# Mutating a minibinder against a SWIM-type domain

The surface covered by this binder, on a SWIM-type domain-containing protein, combines a helix rich in aromatic side chains with neighboring strands and loops. Charged residues are scattered among the nonpolar ones. The binder is a helical protein of 94 residues.

Target sequence: MQGSNEQLKRICDKIRRDKGLGRGTTAKLSALFGDRATRALEAVRRRKVKKYVYQPSGRERWVVVGRSREYMVLPDAEYCTCEDFYFQVVNGVVPHCYHILAQKIAEALKGYDLIREDDSMYEFLSKEW

Starting binder: MPLLKARIDLLARTYGAEEVIEFYANALLRFFKDAAKRLGRDEVVRAFKRAYAEFKSGVDFESPTALDEFADFLLNFHAEHPEVAAEAKRLSGD

Predicted structure:
């Protein structure tokens, strides 16, 4: 029996190969993750996923813009600063919050905005995540 | 919170212990601020800030037990303030 993480990795690999989202891939995401997949796809469609690159350090931070605030995603550790992560993912209720799903889908599609900032702005902006 | 330690450890594979602790503490402070305000329990936010400052002053970030101590700190704080923790969880839902 395959876990949802492995299935998500395969879905993202297919998105990269296809350079797009087919109806079958969208259906698989919804079957695996329910409403969180729907919210993630909407976030990607609306360009809510941002990749900040800070200079001169080269530090990269992923941000998903929500309704009332921004949320930091650290994809290598599958971590998010949102309440859904802390109260649902850490409790084993769901495998991912929609912000993590959105980051993975946007990365695979290259459907995110790249934002360059000075390192001096990192300390200021990171307080909001 | 059965996955708390495992998730902290996963994050620590990429980030240092102090940085991991700051990520979680800053996020939780925001969650508790929102919940405490709704319940009229802002003293809990001040309690968190004081308890966290005390934790930071006593922890050895280079110790192999630092992250376990932090996980215990979080669990203890949840246990000491169950109404605010429950409200924060409720606000995260749905």
């Amino acid at each position: 029996m395959q876990g949802s993480n492995e299935q998500l990795k395969r879905i993202c690999d297919k998105i990269r190969r296809d350079k797009g989202l087919g109806r079958g891939t969208t259906a698989k995401l919804s079957a695996l993750f329910g409403d969180r997949a729907t919210r993630a796809l909407e976030a990607v469609r609306r360009r809510k996923v941002k990749k900040y690159v800070y200079q001169p350090s080269g530090r990269e931070r992923w941000v998903v813009v929500g309704r009332s605030r921004e949320y930091m995603v650290l994809p290598d550790a599958e971590y998010c600063t949102c309440e859904d992560f802390y109260f649902q993912v850490v409790n084993g209720v769901v495998p991912h919050c929609y912000h993590i799903l959105a980051q993975k889908i946007a990365e695979a599609l290259k459907g995110y905005d790249l934002i360059r900032e000075d390192d001096s702005m990192y300390e200021f902006l990171s307080k909001e995540w | 919170m059965p996955l708390l330690k495992a998730r902290i450890d996963l994050l620590a594979r990429t980030y240092g212990a102090e940085e991991v602790i700051e990520f979680y503490a800053n996020a939780l402070l925001r969650f508790f601020k929102d919940a405490a305000k709704r319940l009229g329990r802002d003293e809990v936010v001040r309690a968190f800030k004081r308890a966290y400052a005390e934790f930071k002053s006593g922890v050895d970030f280079e110790s192999p037990t630092a992250l376990d101590e932090f996980a215990d700190f979080l669990l203890n704080f949840h246990a000491e303030h169950p109404e605010v923790a429950a409200e924060a969880k409720r606000l995260s839902g749905d």

All structures and outcomes here are computed predictions, untested by experiment. Each design added mutations to the best design so far and was compared with it.

## L4→F + A27→I + L74→A

These mutations were predicted to make a far poorer binder. Binder L4 had rested against target V90, while A27 had grazed target Y79 and T81, and binder L74 had grazed target Y86. The new complex could not be modelled reliably, leaving the cause open.

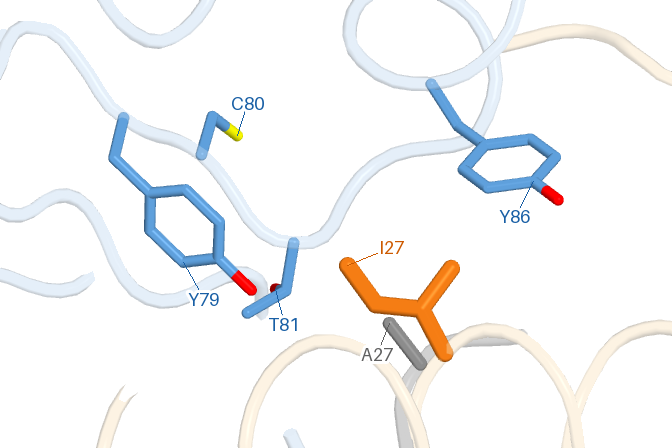
A27→I beside target Y79, T81 and Y86, with the old side chain gray, the new one orange and target residues blue. In every panel, a dashed line is a polar contact in that particular model; only those that persist from model to model count as bonds in the text.

## P2→S + L74→I + A88→Y

The predicted outcome was a large loss of affinity. Binder P2 had touched target N91, and A88 had lain against target F87. Tyrosine may need more room than alanine's site offers, but no dependable structure emerged to check this.

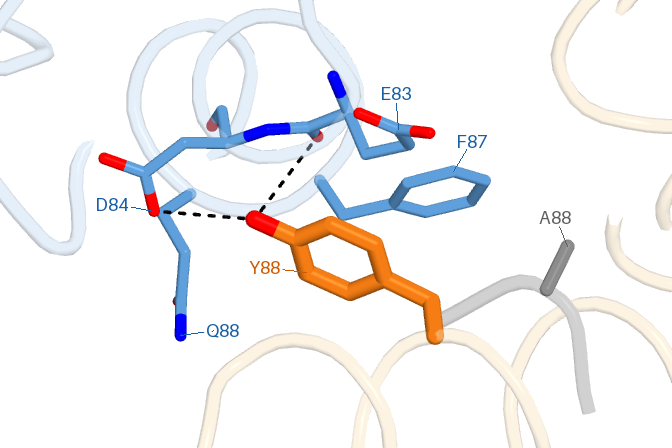
A88→Y near target E83, D84 and F87.

## L91→G + S92→T

Predicted affinity was higher with this pair, which was carried forward. Binder position 92 lost its packing against target E83 and F87, and both new residues only brushed target E83 and D84. However, binder D94 now lay along target R67 and made backbone hydrogen bonds to R67 and Y71. Glycine's flexibility may have let the tail settle there, though neither mutation was tried alone.

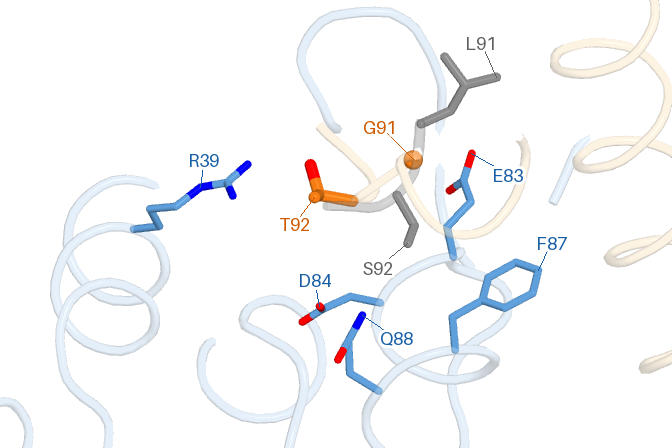
L91→G + S92→T near target R39, E83, D84 and F87.

## P2→M + R7→L + F31→L

These changes badly hurt predicted binding. Binder F31 had spanned target T81, C82, E83, Y86 and F87; leucine missed T81 and F87. L7 touched target F85 and V90 but could not replace arginine's hydrogen bond to the target E78 backbone. The binder's first two residues also let go of the target.

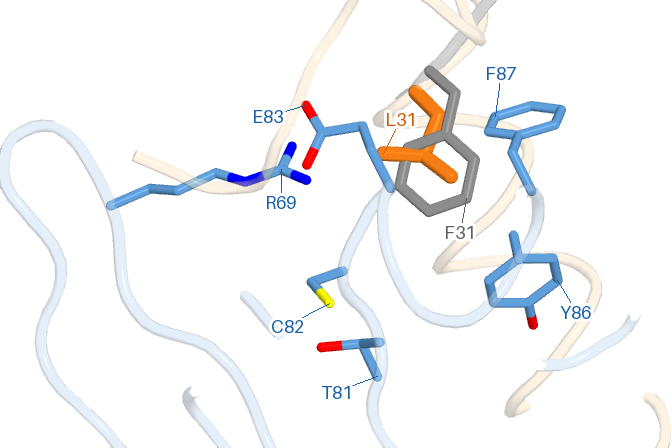
F31→L among target T81, C82, E83, Y86 and F87.

## R7→T + F31→I

This pair gave a poorer binder in the prediction. Binder T7 kept target F85 but lost the E78 bond, and I31 reached only target E83. Shorter side chains probably could not span these sites, although the contacts did not explain why this design suffered less than the previous one.

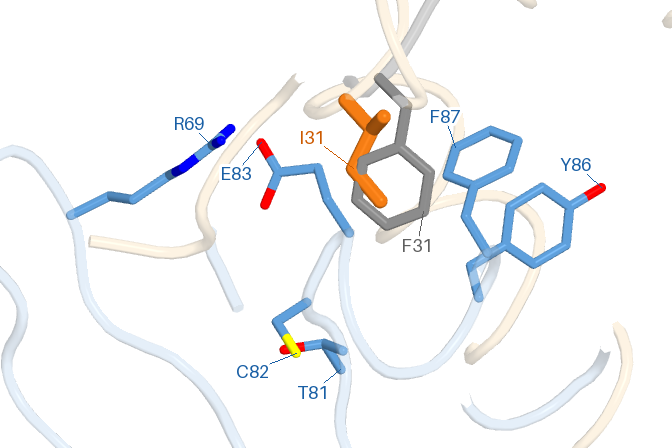
F31→I beside target E83, Y86 and F87.

## L3→N + L11→R

A steep loss of affinity was predicted, and the binder's placement was uncertain. Binder L3 had contacted target V90, and L11 had nestled against target A77 and Y79. Polar replacements plausibly suited these nonpolar contacts poorly.

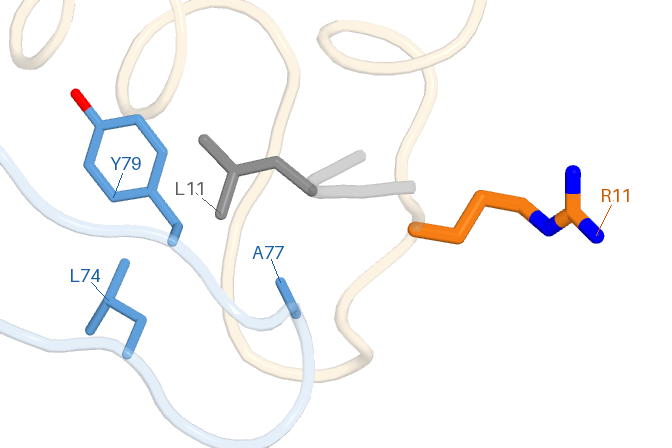
L11→R, laid onto the earlier design's pose, near target L74, A77 and Y79.

## L11→W + R30→N

Modelled affinity was much lower, again without a trustworthy structure. Tryptophan may have crowded binder L11's site beside target A77 and Y79. Binder R30 had formed a salt bridge with target E83 and a hydrogen bond to the T81 backbone, while sitting near the like-charged target R69. The mutations' effects could not be separated.

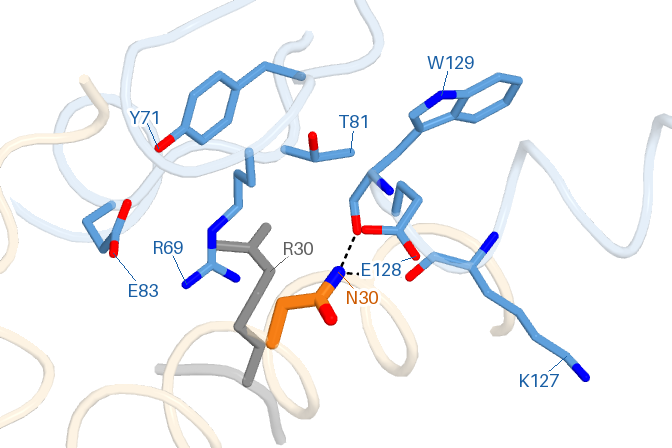
R30→N near target R69, T81, E83 and W129.

## L3→A + F23→W + F31→M

This combination sharply weakened predicted binding. Binder A3 lost hold of target V90. W23 retained target M72 and L74 but lost Y79, and M31 missed target T81 and F87. Neither a larger ring nor a flexible chain reproduced phenylalanine's contacts.

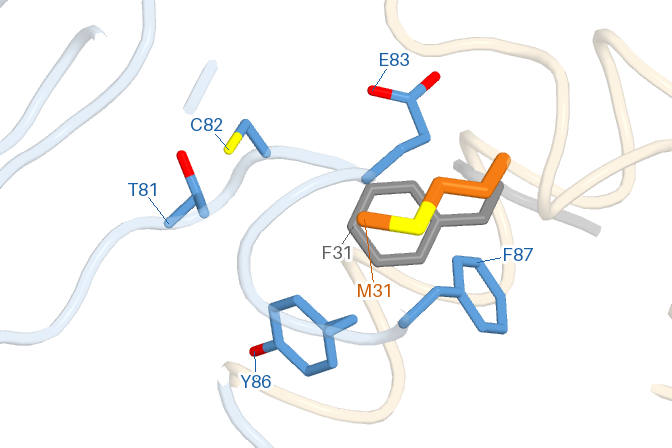
F31→M among target T81, C82, E83, Y86 and F87.

## R7→Q + D94→T

The model made this a poorer binder. Binder Q7 hydrogen-bonded to the target backbone at A77 instead of E78. D94 had engaged target R67, S68, Y71 and Y98, whereas threonine kept only Y71. Aspartate's negative charge probably suits this arginine-bearing loop better.

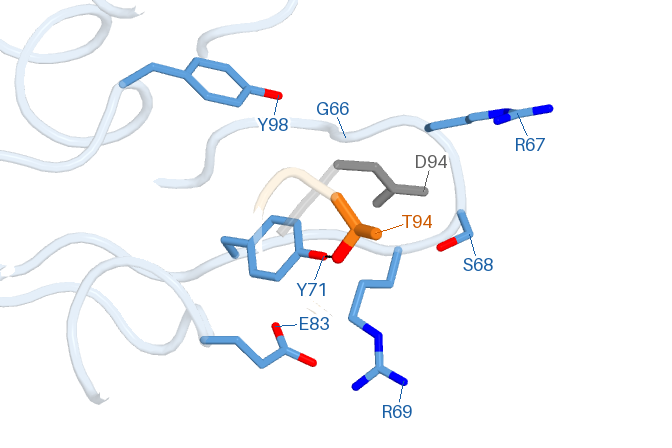
D94→T near target R67, S68, Y71 and Y98.

## L3→M + Y15→H + L74→M

The prediction was a large drop in affinity. Binder M3 still touched target V90 but lost its backbone hydrogen bond there. H15 kept tyrosine's contact with target L74, and binder M74 sat more closely against target Y86. These modest differences did not account for the size of the drop.

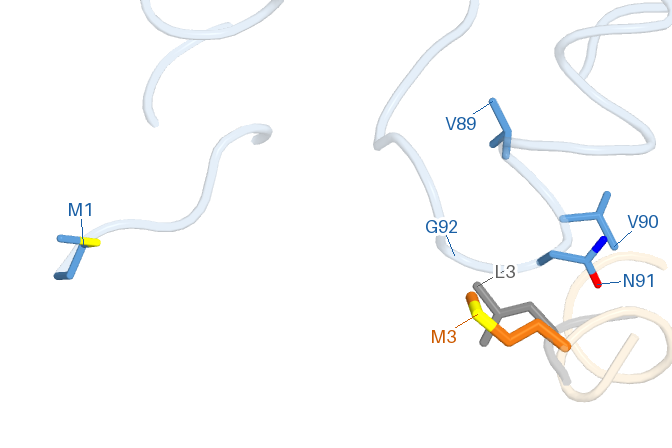
L3→M near target V90, N91 and G92.

## L4→E + L74→F + G91→Q

Computed affinity was far lower. Binder E4 put a charge against nonpolar target V90, F74 lost its faint contact with target Y86, and Q91 just brushed target E83. The binder's first three residues lost interactions with target V90 and N91, suggesting that this end had been unsettled.

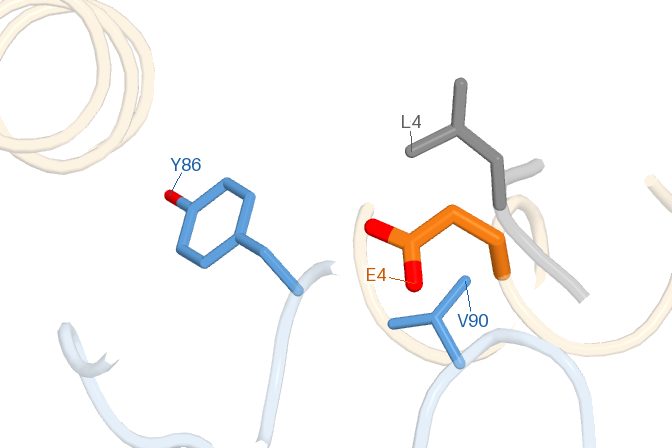
L4→E beside target Y86 and V90.

## L4→I + R7→Y + T14→K

These mutations hurt predicted binding despite adding contacts. Binder I4 stayed against target V90, K14 gained a salt bridge with target D76, and Y7 spread across target M1, F85, V89 and V90. But the bond to target E78 disappeared, as with every R7 replacement, and binder A27 and F31 lost target T81. Those losses may have outweighed the gains.

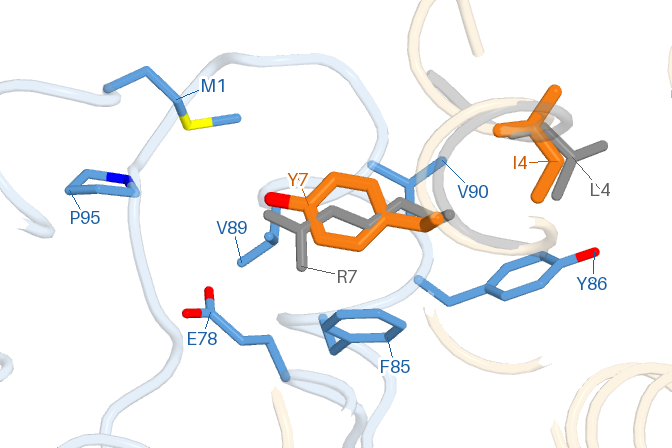
L4→I + R7→Y near target E78, F85, V89 and V90.

## L3→M + L11→I + D94→N

This set was expected to make a much poorer binder. Binder M3 shifted from target V90 to N91, while I11 preserved contact with target A77 and Y79. Uncharged N94 lost aspartate's hydrogen bonds and only skimmed target R39 and R67, again hinting that the tail favored an acid.

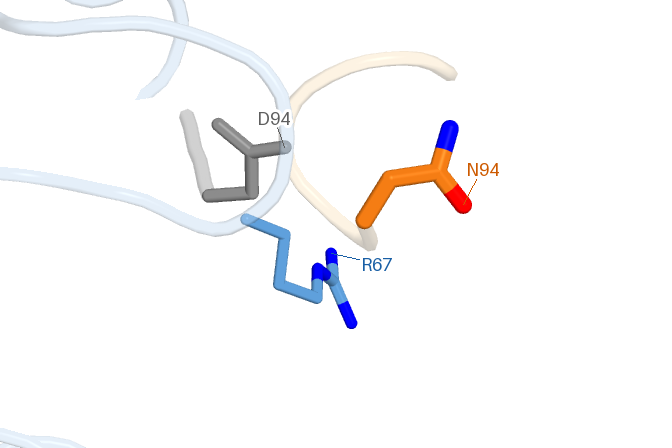
D94→N beside target R67, with the old binder laid onto the new pose.

## L3→I + F31→K

The computed result was a severe loss of affinity, with no reliable placement. Besides altering binder L3 next to target V90, the pair put a charge where F31 had met target Y86 and F87. Lysine would probably be a poor substitute for that flat, nonpolar ring.

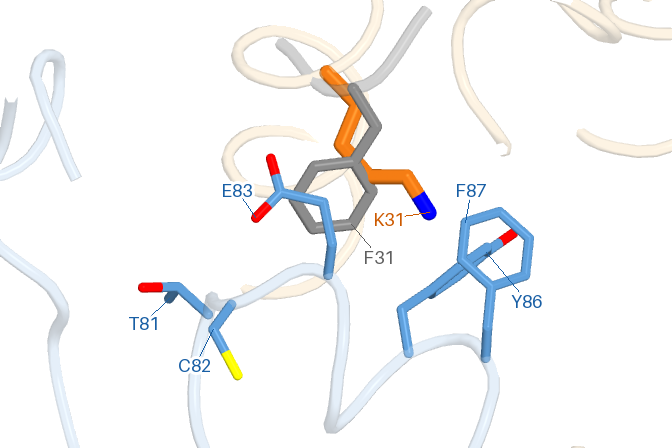
F31→K near target E83, Y86 and F87.

## P2→S + L3→T + F31→V

Predicted affinity fell a long way. Binder S2 left target N91, and T3 touched target V90 and N91 without the earlier backbone bond. V31 kept only target E83 and F87, while binder Y24 lost target Y86. Valine was probably too small to cover phenylalanine's patch.

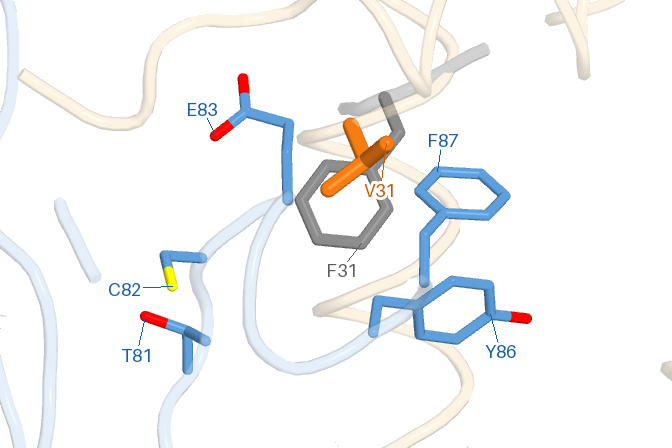
F31→V among target T81, C82, E83, Y86 and F87.

## T14→Y + R30→N + H78→Q

These changes helped predicted binding and were kept. Binder T14 had hardly reached target D76; tyrosine lay against D76 and A77 and hydrogen-bonded to the D76 backbone. N30 gave up the target E83 salt bridge but removed a positive charge near target R69 and bonded to the target W129 backbone. Q78 preserved histidine's hydrogen bond to target Y86.

The gain could not be assigned to one mutation, and it came even though binder M1 lost its contacts. R30→N's presence here suggests that L11→W drove the loss in their earlier pairing.

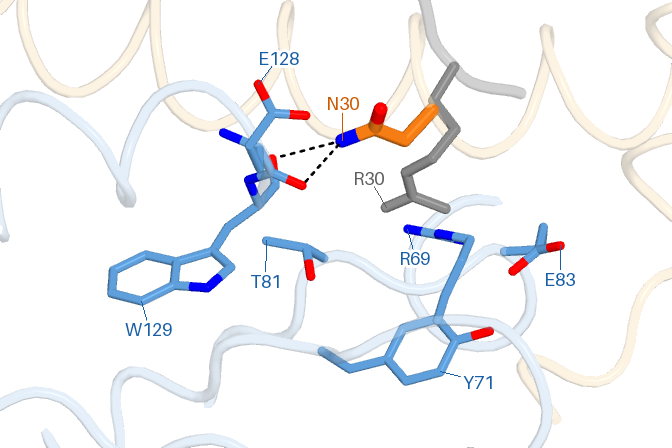
R30→N near target R69, T81, E83 and W129.

## F23→Y + A27→Y

The two tyrosines were predicted to leave a far poorer binder, which could not be placed with confidence. Binder F23 had fitted against target M72, L74 and Y79, and A27 against target T81. An added hydroxyl and a much larger side chain may have overfilled this region.

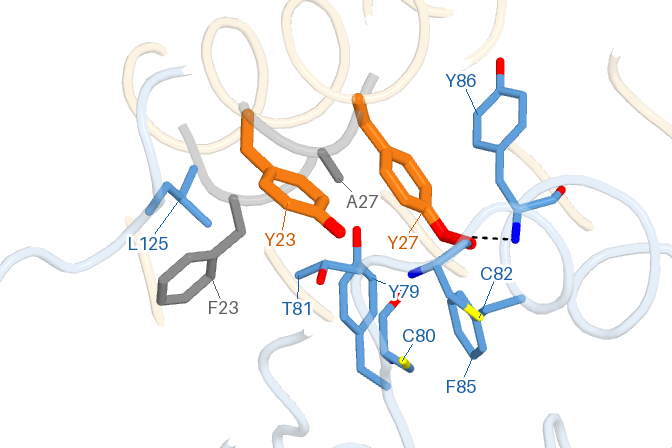
F23→Y + A27→Y near target Y79, T81 and Y86.

## What this target wants from a binder

The best design overall carried T14→Y + R30→N + H78→Q + L91→G + S92→T. Its interface was modelled with confidence, and its predicted binding improved on the start.

Final binder: MPLLKARIDLLARYYGAEEVIEFYANALLNFFKDAAKRLGRDEVVRAFKRAYAEFKSGVDFESPTALDEFADFLLNFQAEHPEVAAEAKRGTGD

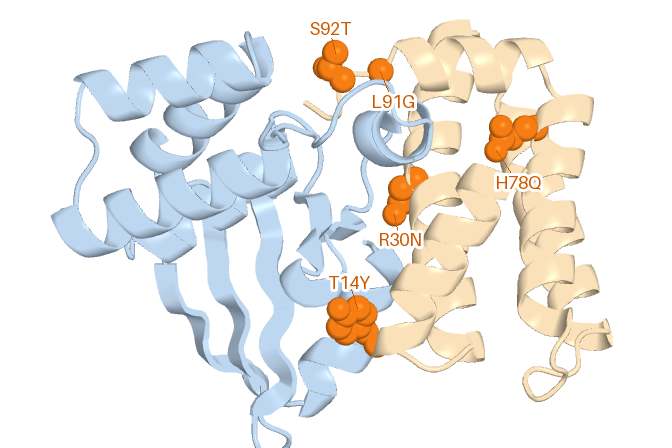
The final complex, with the target pale blue, the binder pale orange and side chains that differ from the start shown as orange spheres.

Because mutations came in groups, lessons about single positions remain inferences. The predictions favored a nonpolar core: binder F31 against target C82, E83, Y86 and F87, and F23 against target M72, L74 and Y79. Alongside these, they favored leucines at binder positions 3, 4 and 11, and a small alanine at 27.

Around that core, they favored side chains able to hydrogen-bond: binder R7, Y14 and N30 to the target backbone at E78, D76 and W129, and Q78 to target Y86. The tail did best with G91, T92 and an acidic D94, which ended in a salt bridge with target R67.

The predictions argued against replacing binder F31, R7, L3 or D94, adding bulk at 23 or 27, and putting charges into nonpolar contacts.